The target is a STAS/SEC14 domain-containing protein from Shewanella, and the sequence used here may be just one domain of it. Its site is a largely nonpolar surface formed by two helical stretches and an adjoining loop. The binder is a helical miniprotein of 86 residues. All structures and outcomes below are computed, and none has been tested by experiment.

Target sequence: MLTIRPSYADDVLTIVVSGQVTHEDIETLLFPAIEAKLQDHASIRLWYEFSADFIGITVGALWDDALLSVFHFSDFSRVVMIADMQILGAMVNTLAFMLPCPVKVFGENERQLAKVWLDEAKVVEA

Starting binder sequence: QNRMDLTPEQRRDIAEFMAVQIKELQEYYREEEGEDITMEEAVRELKAFVRALQEMDDEDLRRLLSAIAEVDPELAEAVRAVLRAN

This is the structural model for those sequences.
């Protein structure tokens, strides 16, 4: 399941993933949300939260299609991933490795540090 | 440059996760397509992973391939074969 949440800034997209993320979640929720943000911003910042019950993407082929589609929107200035690293570290570190943009992974008790890091992408002229 | 700063723990995490994903992809093709694909064929399907490996410098790639070989030597050979062809 993928949920879009309200963000603390207009150029930030906040995404919560839980349980199993499907191809439908990506096509009907994720892509429209990214596309809507990019209509108003040349680049955006992403805040991904991985709930402790997250079990991954359903199928390798669908998983790769999701990542390839994210790479199509290569206008991401920074990506934060929040997860319980004792449970989800292998998955989250692999996803972070595969993104072609600046990505940093934070534990669940490091949200304030994650926000500080994500805010560093805000350009002075903005 | 984020790919050049992998820690040993991150390399092990990537290796372990990818070994699972390759097996799940092979199982998907067997169950849904009736086809047994090789590890090399499965790795080629993971285009985002291959792209990330291609962007690594040689030393970092060597260290990641070593971590993969510790988990699954056959997978490490499949990855090397895919990278040579690209």
């Amino acid at each position: 399941m993928l949920t879009i949440r309200p963000s603390y800034a207009d150029d930030v997209l906040t995404i919560v993933v839980s349980g199993q993320v499907t191809h439908e979640d990506i096509e009907t929720l994720l892509f429209p949300a990214i596309e809507a943000k990019l209509q108003d911003h040349a680049s955006i910042r992403l805040w991904y939260e991985f709930s402790a019950d997250f079990i991954g993407i359903t199928v390798g082929a669908l998983w790769d299609d999701a990542l390839l589609s994210v790479f199509h929107f290569s206008d991401f200035s920074r990506v934060v991933m929040i997860a319980d690293m004792q449970i989800l570290g292998a998955m989250v570190n692999t996803l972070a490795f595969m993104l072609p943009c600046p990505v940093k992974v934070f534990g669940e008790n490091e949200r304030q540090l994650a926000k500080v890091w994500l805010d560093e992408a805000k350009v002075v002229e903005a | 440059q984020n790919r050049m700063d992998l820690t040993p723990e991150q390399r092990r995490d990537i290796a372990e996760f990818m070994a699972v994903q390759i097996k799940e992809l092979q199982e998907y093709y067997r169950e849904e397509e009736g086809e047994d694909i090789t590890m090399e064929e499965a790795v080629r399907e993971l285009k985002a992973f291959v792209r990330a490996l291609q962007e690594m410098d040689d030393e970092d790639l060597r260290r990641l391939l070593s971590a993969i070989a510790e988990v699954d030597p056959e997978l490490a050979e499949a990855v090397r074969a895919v990278l040579r062809a690209n």

One stretch of the target presents V59, G60, W63 and L68. The other runs from A90 through T94 to F97 and M98. At the start, the binder's first helix spans both, while its R3, L6, I14, F49, A52, L53, M56 and L64 gather around target F97. Each variant is made from the best design so far, the incumbent, and compared with it. Every change is to the binder.

The first variant combines D13->E and A52->E. D13, in the first helix, rests against target A90 and hydrogen bonds to N93, while A52, in the third helix, touches target F97. The pair is computed to be strongly unfavorable, and no reliable bound arrangement emerges. A carboxylate may be costly to bury beside a phenyl ring, and a longer acid at 13 may overshoot its partner, but the two effects cannot be separated.

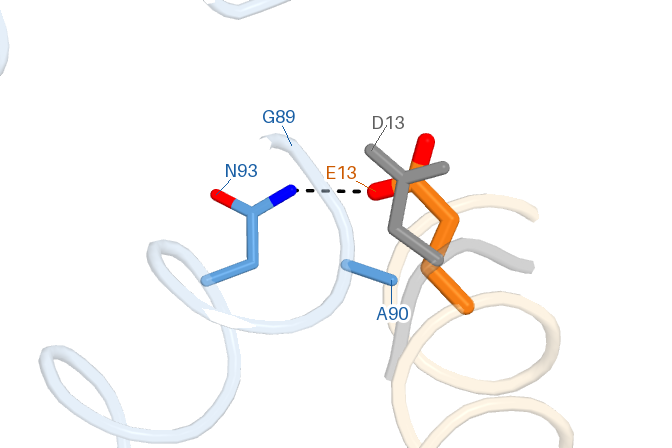
D13->E is shown near target G89, A90 and N93, with the old side chain in gray, the new one in orange and target residues in blue. Dashes in these pictures mark polar contacts in a single prediction; the text follows the consensus of the predictions, so the two can differ.

F17->Y adds a hydroxyl to a first-helix ring that lies against target W63, A90, M91 and T94. The change is predicted to be about neutral, and the incumbent stays. Tyrosine keeps M91 and T94 but gives up W63 and A90, while binder Y28 picks up target G60. A ring of similar shape seems to serve about as well, with no evident return on the hydroxyl.

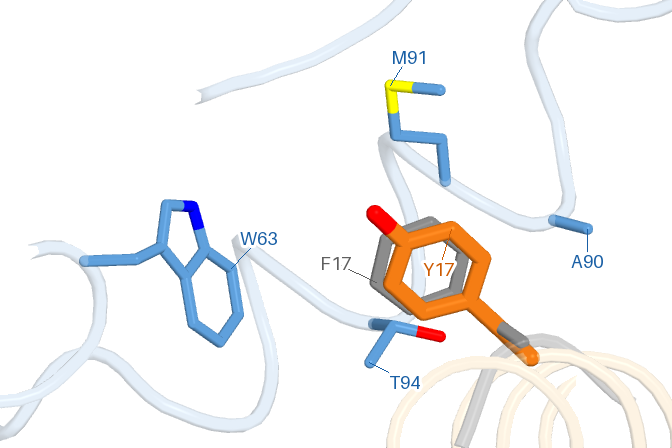
F17->Y is shown with target W63, A90, M91 and T94.

R3->V and K47->I each replace a basic residue with a branched hydrocarbon. R3, in the N-terminal loop, lies on target F97 and hydrogen bonds to the backbone of F97, M98 and L99. K47, in the third helix, touches target L68 and makes a backbone hydrogen bond to target D64. Together the changes are predicted to weaken binding severely. The complex cannot be modelled with confidence. Valine cannot supply arginine's side-chain hydrogen bonds, a plausible cause, although the isoleucine may contribute.

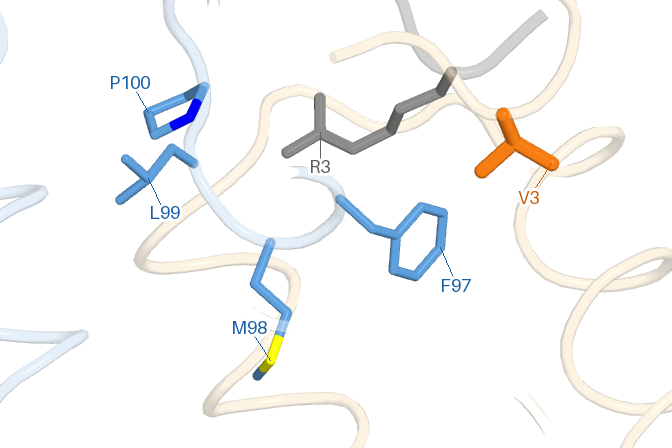
R3->V is shown with target F97, M98, L99 and P100, with the variant superimposed on the earlier design's pose.

F49->L and L53->F exchange an aromatic and an aliphatic side chain in the third helix, where both touch target F97. The exchange is predicted to destabilize the complex. Both new residues still meet F97, L49 also reaches target M98, and binder R51 gains packing and a hydrogen bond with target H72. However, binder F17 loses target A90, binder M18 loses target T94, and binder A48 loses its backbone hydrogen bond to target D64. Moving bulk within this cluster may shift how the rest of the binder sits.

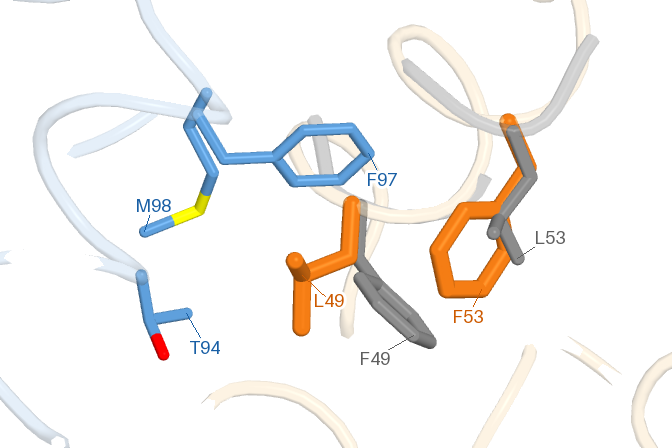
F49->L and L53->F are shown with target T94, F97 and M98.

Another variant pairs F17->W with R51->N. The first enlarges the ring that meets target W63, A90, M91 and T94, and the second alters a third-helix residue with no consistent target contact. This combination is computed to be unfavorable. Tryptophan touches only target L62 and T94, and N51 finds no steady partner. Binder M18 leaves target T94, and the backbone bonds from binder K47 and A48 to target D64 disappear. The indole may be too large for the space, though its effect is not isolated.

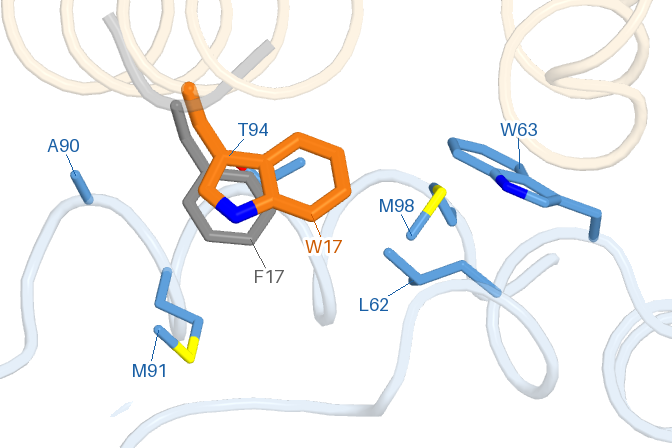
F17->W is shown with target L62, W63, A90, M91, T94 and M98.

F17->I and F49->L remove the rings that rest on the target's W63, A90, M91 and T94 and on its F97, respectively. The result is predicted to be highly deleterious. I17 retains only A90 and T94, while L49 stays on F97. Binder N2 gains a hydrogen bond to the backbone of target L99 and binder Q21 reaches target L62, but M18's contact with target T94 and the backbone bonds to target D64 are lost. The smaller side chains probably fill the interface less completely.

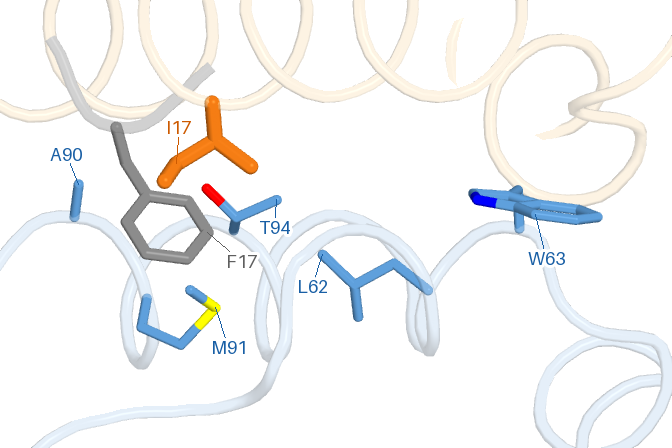
F17->I is shown with target L62, W63, A90, M91 and T94.

I14->G deletes a first-helix side chain that sits against target T94 and F97. On its own, this change is predicted to destabilize the complex greatly, leaving no dependable docked structure. Glycine likely costs twice, by opening a cavity beside F97 and by making the helix more flexible.

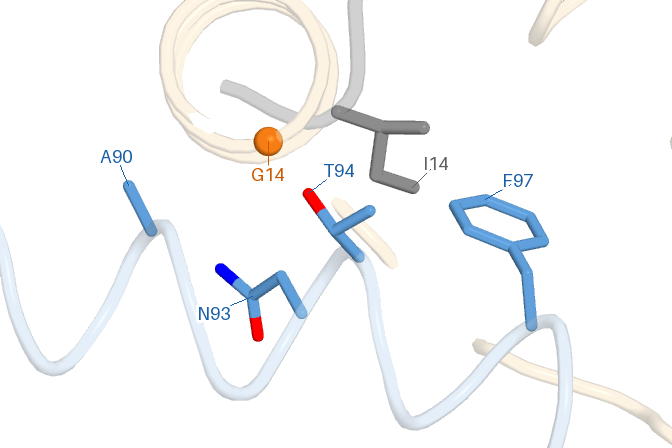
I14->G is shown with target A90, N93, T94 and F97.

R3->E reverses the charge of the loop residue that lies on target F97 and bonds to the backbone from F97 to L99. Binding is predicted to weaken sharply. Glutamate makes no lasting contact with the target. Carbonyls at the end of a helix favor a positively charged hydrogen-bond donor, and a carboxylate offers neither property. This reading also fits the earlier valine variant.

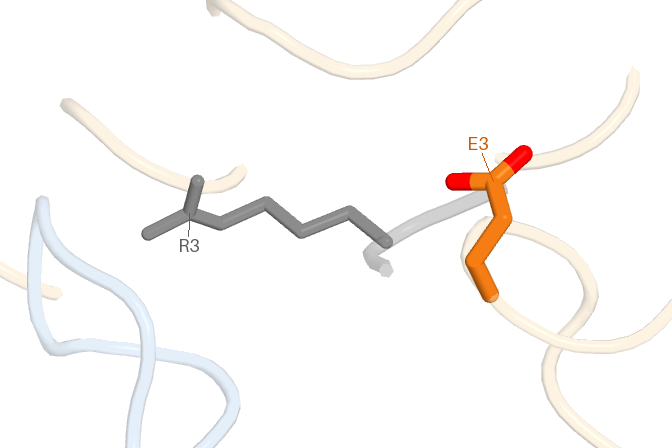
R3->E is shown with the old binder superimposed on the new pose, and no target residue is near enough to be drawn.

L25->F and A52->V enlarge two nonpolar residues. L25, in the first helix, touches target G60, and A52 touches target F97. The pair is predicted to strengthen binding and becomes the incumbent. F25 now meets both G60 and W63 of the target, and V52 adds target M98. Binder Q21 gains target L62, binder I22 gains target W63, and binder A42 forms a backbone hydrogen bond to W63. Binder I14 loses target T94, and the backbone bonds to target D64 go. Closer packing around the tryptophan may outweigh these losses, but this variant alone cannot assign the credit.

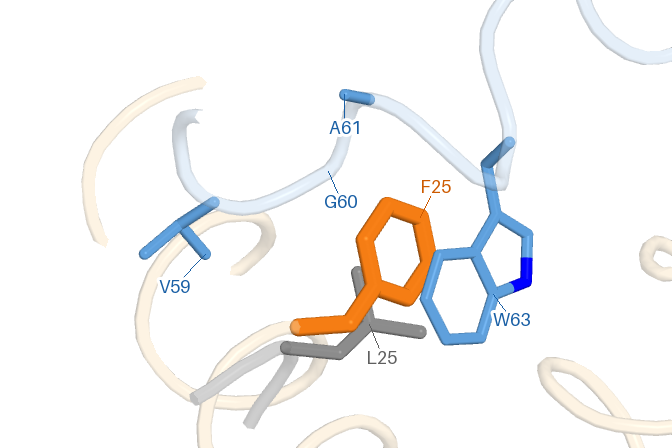
L25->F is shown with target V59, G60, A61 and W63.

K47->Y replaces a lysine that now only grazes target L68. The change is computed to be favorable and is carried forward. Tyrosine lies against target L68 and H72 and hydrogen bonds to the backbone of target D65 and S69, while binder I14 regains target T94. A broad ring with a polar tip seems to suit this edge of the site, which offers both nonpolar surface and accessible backbone.

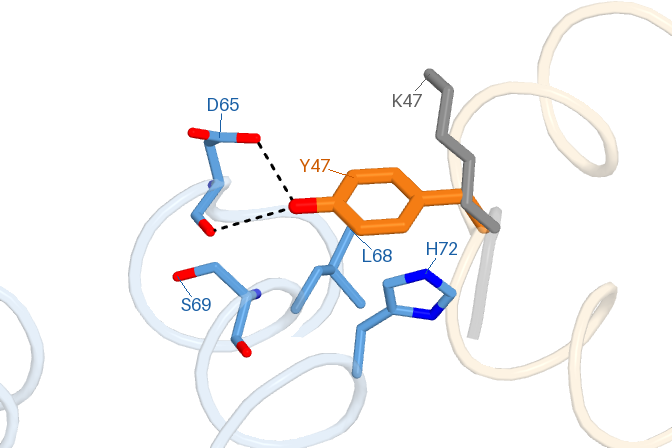
K47->Y is shown with target D65, L68, S69 and H72.

F49->I and L64->F alter the cluster around target F97. F49 touches that residue and target M98, and the binder's L64 meets F97 from the fourth helix. The variant is predicted to be strongly deleterious, and its placement on the target is uncertain. A ring added at 64 may be unable to fill the space vacated at 49, or it may crowd the binder's own core.

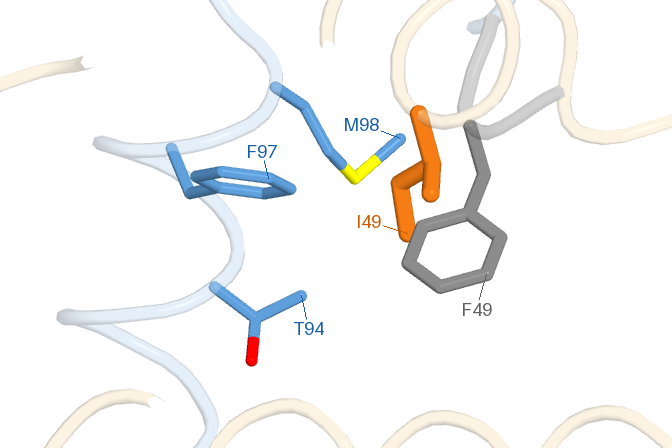
F49->I is shown with target T94, F97 and M98.

F25->L restores the original leucine where phenylalanine currently contacts target V59 and W63. The reversal is computed to be very unfavorable. Leucine only brushes V59, binder I22 loses target W63, and binder I14 and M18 lose target T94. New contacts from binder M18 to target W63 and from binder R3 to the backbone of target M98 do not compensate. This single change shows that F25 matters in the present design, probably because it reaches W63.

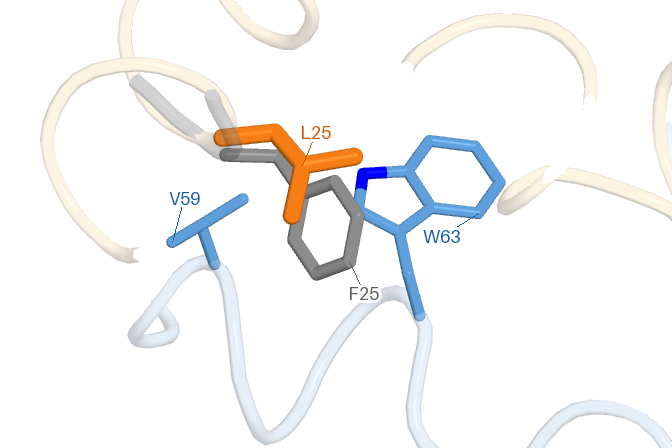
F25->L is shown with target V59 and W63.

L46->H comes together with V52->A. L46, in the loop before the third helix, contacts target L62, W63, L68 and M98, and V52 contacts target F97 and M98. These changes are predicted to stabilize the complex, giving a new incumbent. Histidine keeps W63, L68 and M98 and hydrogen bonds to the backbone of L62. A52 touches only F97, and binder F17 gains target L62. The imidazole plausibly helps by satisfying a backbone group while preserving packing, although its effect is not isolated. Valine at 52 appears dispensable here.

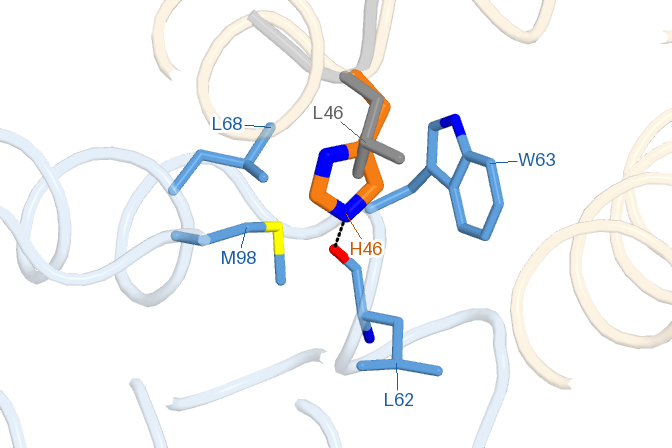
L46->H is shown with target L62, W63, L68 and M98.

F17->M puts a flexible chain in place of the ring now touching target L62, A90, M91 and T94. It is predicted to weaken binding substantially. Methionine holds only A90 and T94. Binder R3, M18 and Q21 lose their packing against target F97, T94 and W63, respectively, although binder A48 gains target M98 and binder R51 gains target P100. Taken with the tyrosine, tryptophan and isoleucine variants, this suggests that position 17 needs the size and shape of a six-membered aromatic ring.

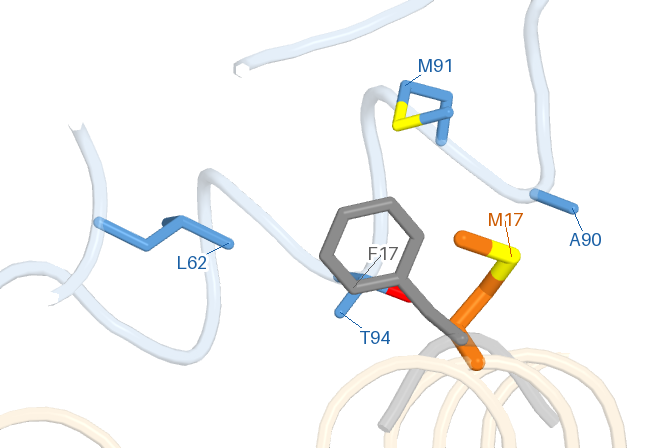
F17->M is shown with target L62, A90, M91 and T94.

E24->Y changes a first-helix glutamate that has only marginal contact with target V59. The substitution is predicted to be highly deleterious. Tyrosine does settle against V59, with no contacts lost elsewhere, so the contacts do not explain the outcome.

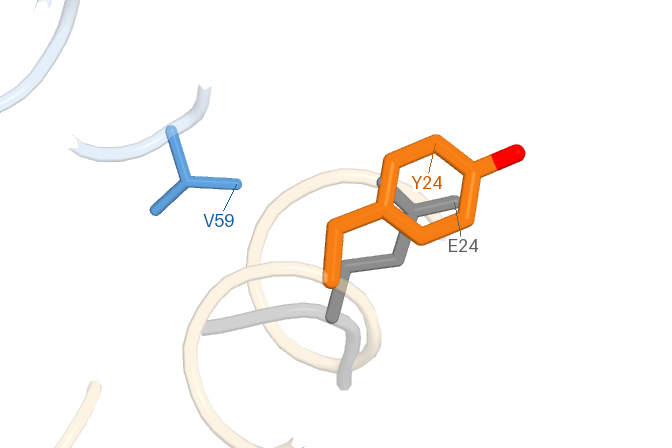
E24->Y is shown with target V59.

D13->I and I14->H make a polar position nonpolar and its neighbor polar. D13 lies against target G89 and A90 and hydrogen bonds to N93, while I14 contacts target T94 and F97. A large destabilization of the complex is predicted, with no trustworthy binding geometry. Isoleucine cannot keep the side-chain bond to N93, and histidine may fit poorly in the nonpolar space beside F97. Either could be responsible.

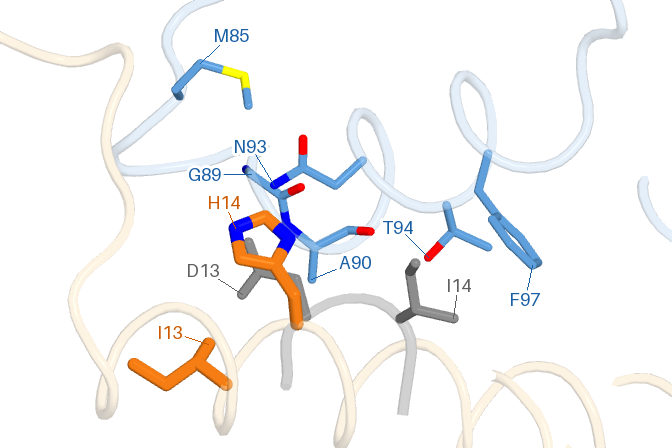
D13->I and I14->H are shown with target M85, G89, A90, N93, T94 and F97, with the variant superimposed on the earlier design's pose.

Y28->L is combined with A42->F. Y28, in the first helix, covers target V59 and G60, and A42, in the second, makes a backbone hydrogen bond to target W63. The combination is computed to be strongly unfavorable. L28 has no stable target contact, and F42 presses against W63 without the backbone bond. Binder I22 loses target W63, binder H46 loses its bond to target L62, and binder Y47 loses target L68. Leucine may be too short at 28, and the ring at 42 may displace its neighbors around the tryptophan.

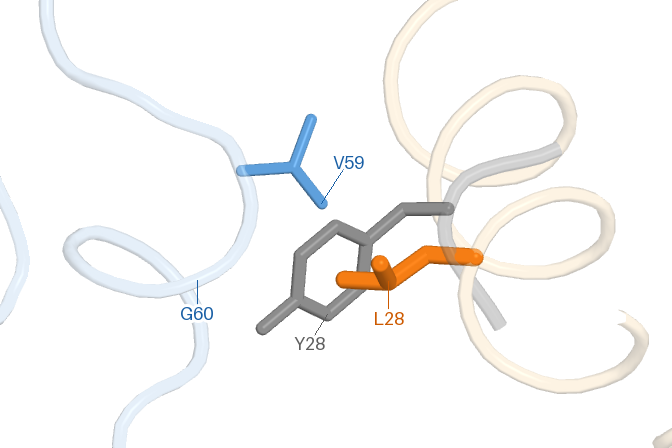
Y28->L is shown with target V59 and G60.

The best design overall is the one produced by L46->H and V52->A. It differs from the start by L25->F, L46->H and K47->Y, with position 52 back at alanine. Its interface is modelled with confidence, and it is predicted to bind much more strongly than the starting design. In this model Y47 still packs against target L68 and H72, but its earlier hydrogen bonds are no longer seen.

Final binder sequence: QNRMDLTPEQRRDIAEFMAVQIKEFQEYYREEEGEDITMEEAVREHYAFVRALQEMDDEDLRRLLSAIAEVDPELAEAVRAVLRAN

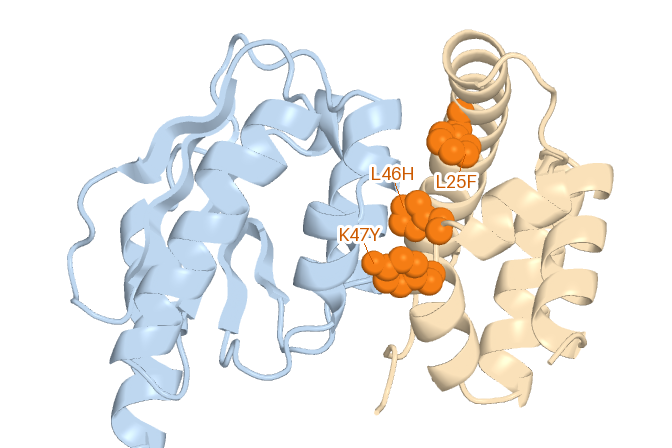
The whole final complex is shown with the target in pale blue, the binder in pale orange and the side chains that differ from the start as orange spheres.

For this target, the predictions favor a binder that encloses both F97 and W63 with closely fitted side chains. Around target F97, they favor isoleucine at binder position 14, the original nonpolar set of F49, L53 and L64, and a small nonpolar residue at 52. Binder position 17 is best served by phenylalanine, with tyrosine tolerated, against target M91 and T94. Phenylalanine at 25 reaches target W63, and tyrosine at 47 covers target L68 and H72. The favored polar groups have specific partners: arginine at 3 for the target backbone around F97 and L99 and, on evidence from paired changes only, histidine at 46 for the backbone of target L62 and aspartate at 13 for target N93.

The predictions argue against an acid at binder position 3, glycine at 14, methionine at 17, leucine at 25 and tyrosine at 24. The paired changes also advise caution in redistributing bulk or adding charge around target F97, and in shrinking 28 while enlarging 42. A new contact is not enough in itself, since several variants gain one and are still predicted to bind more weakly.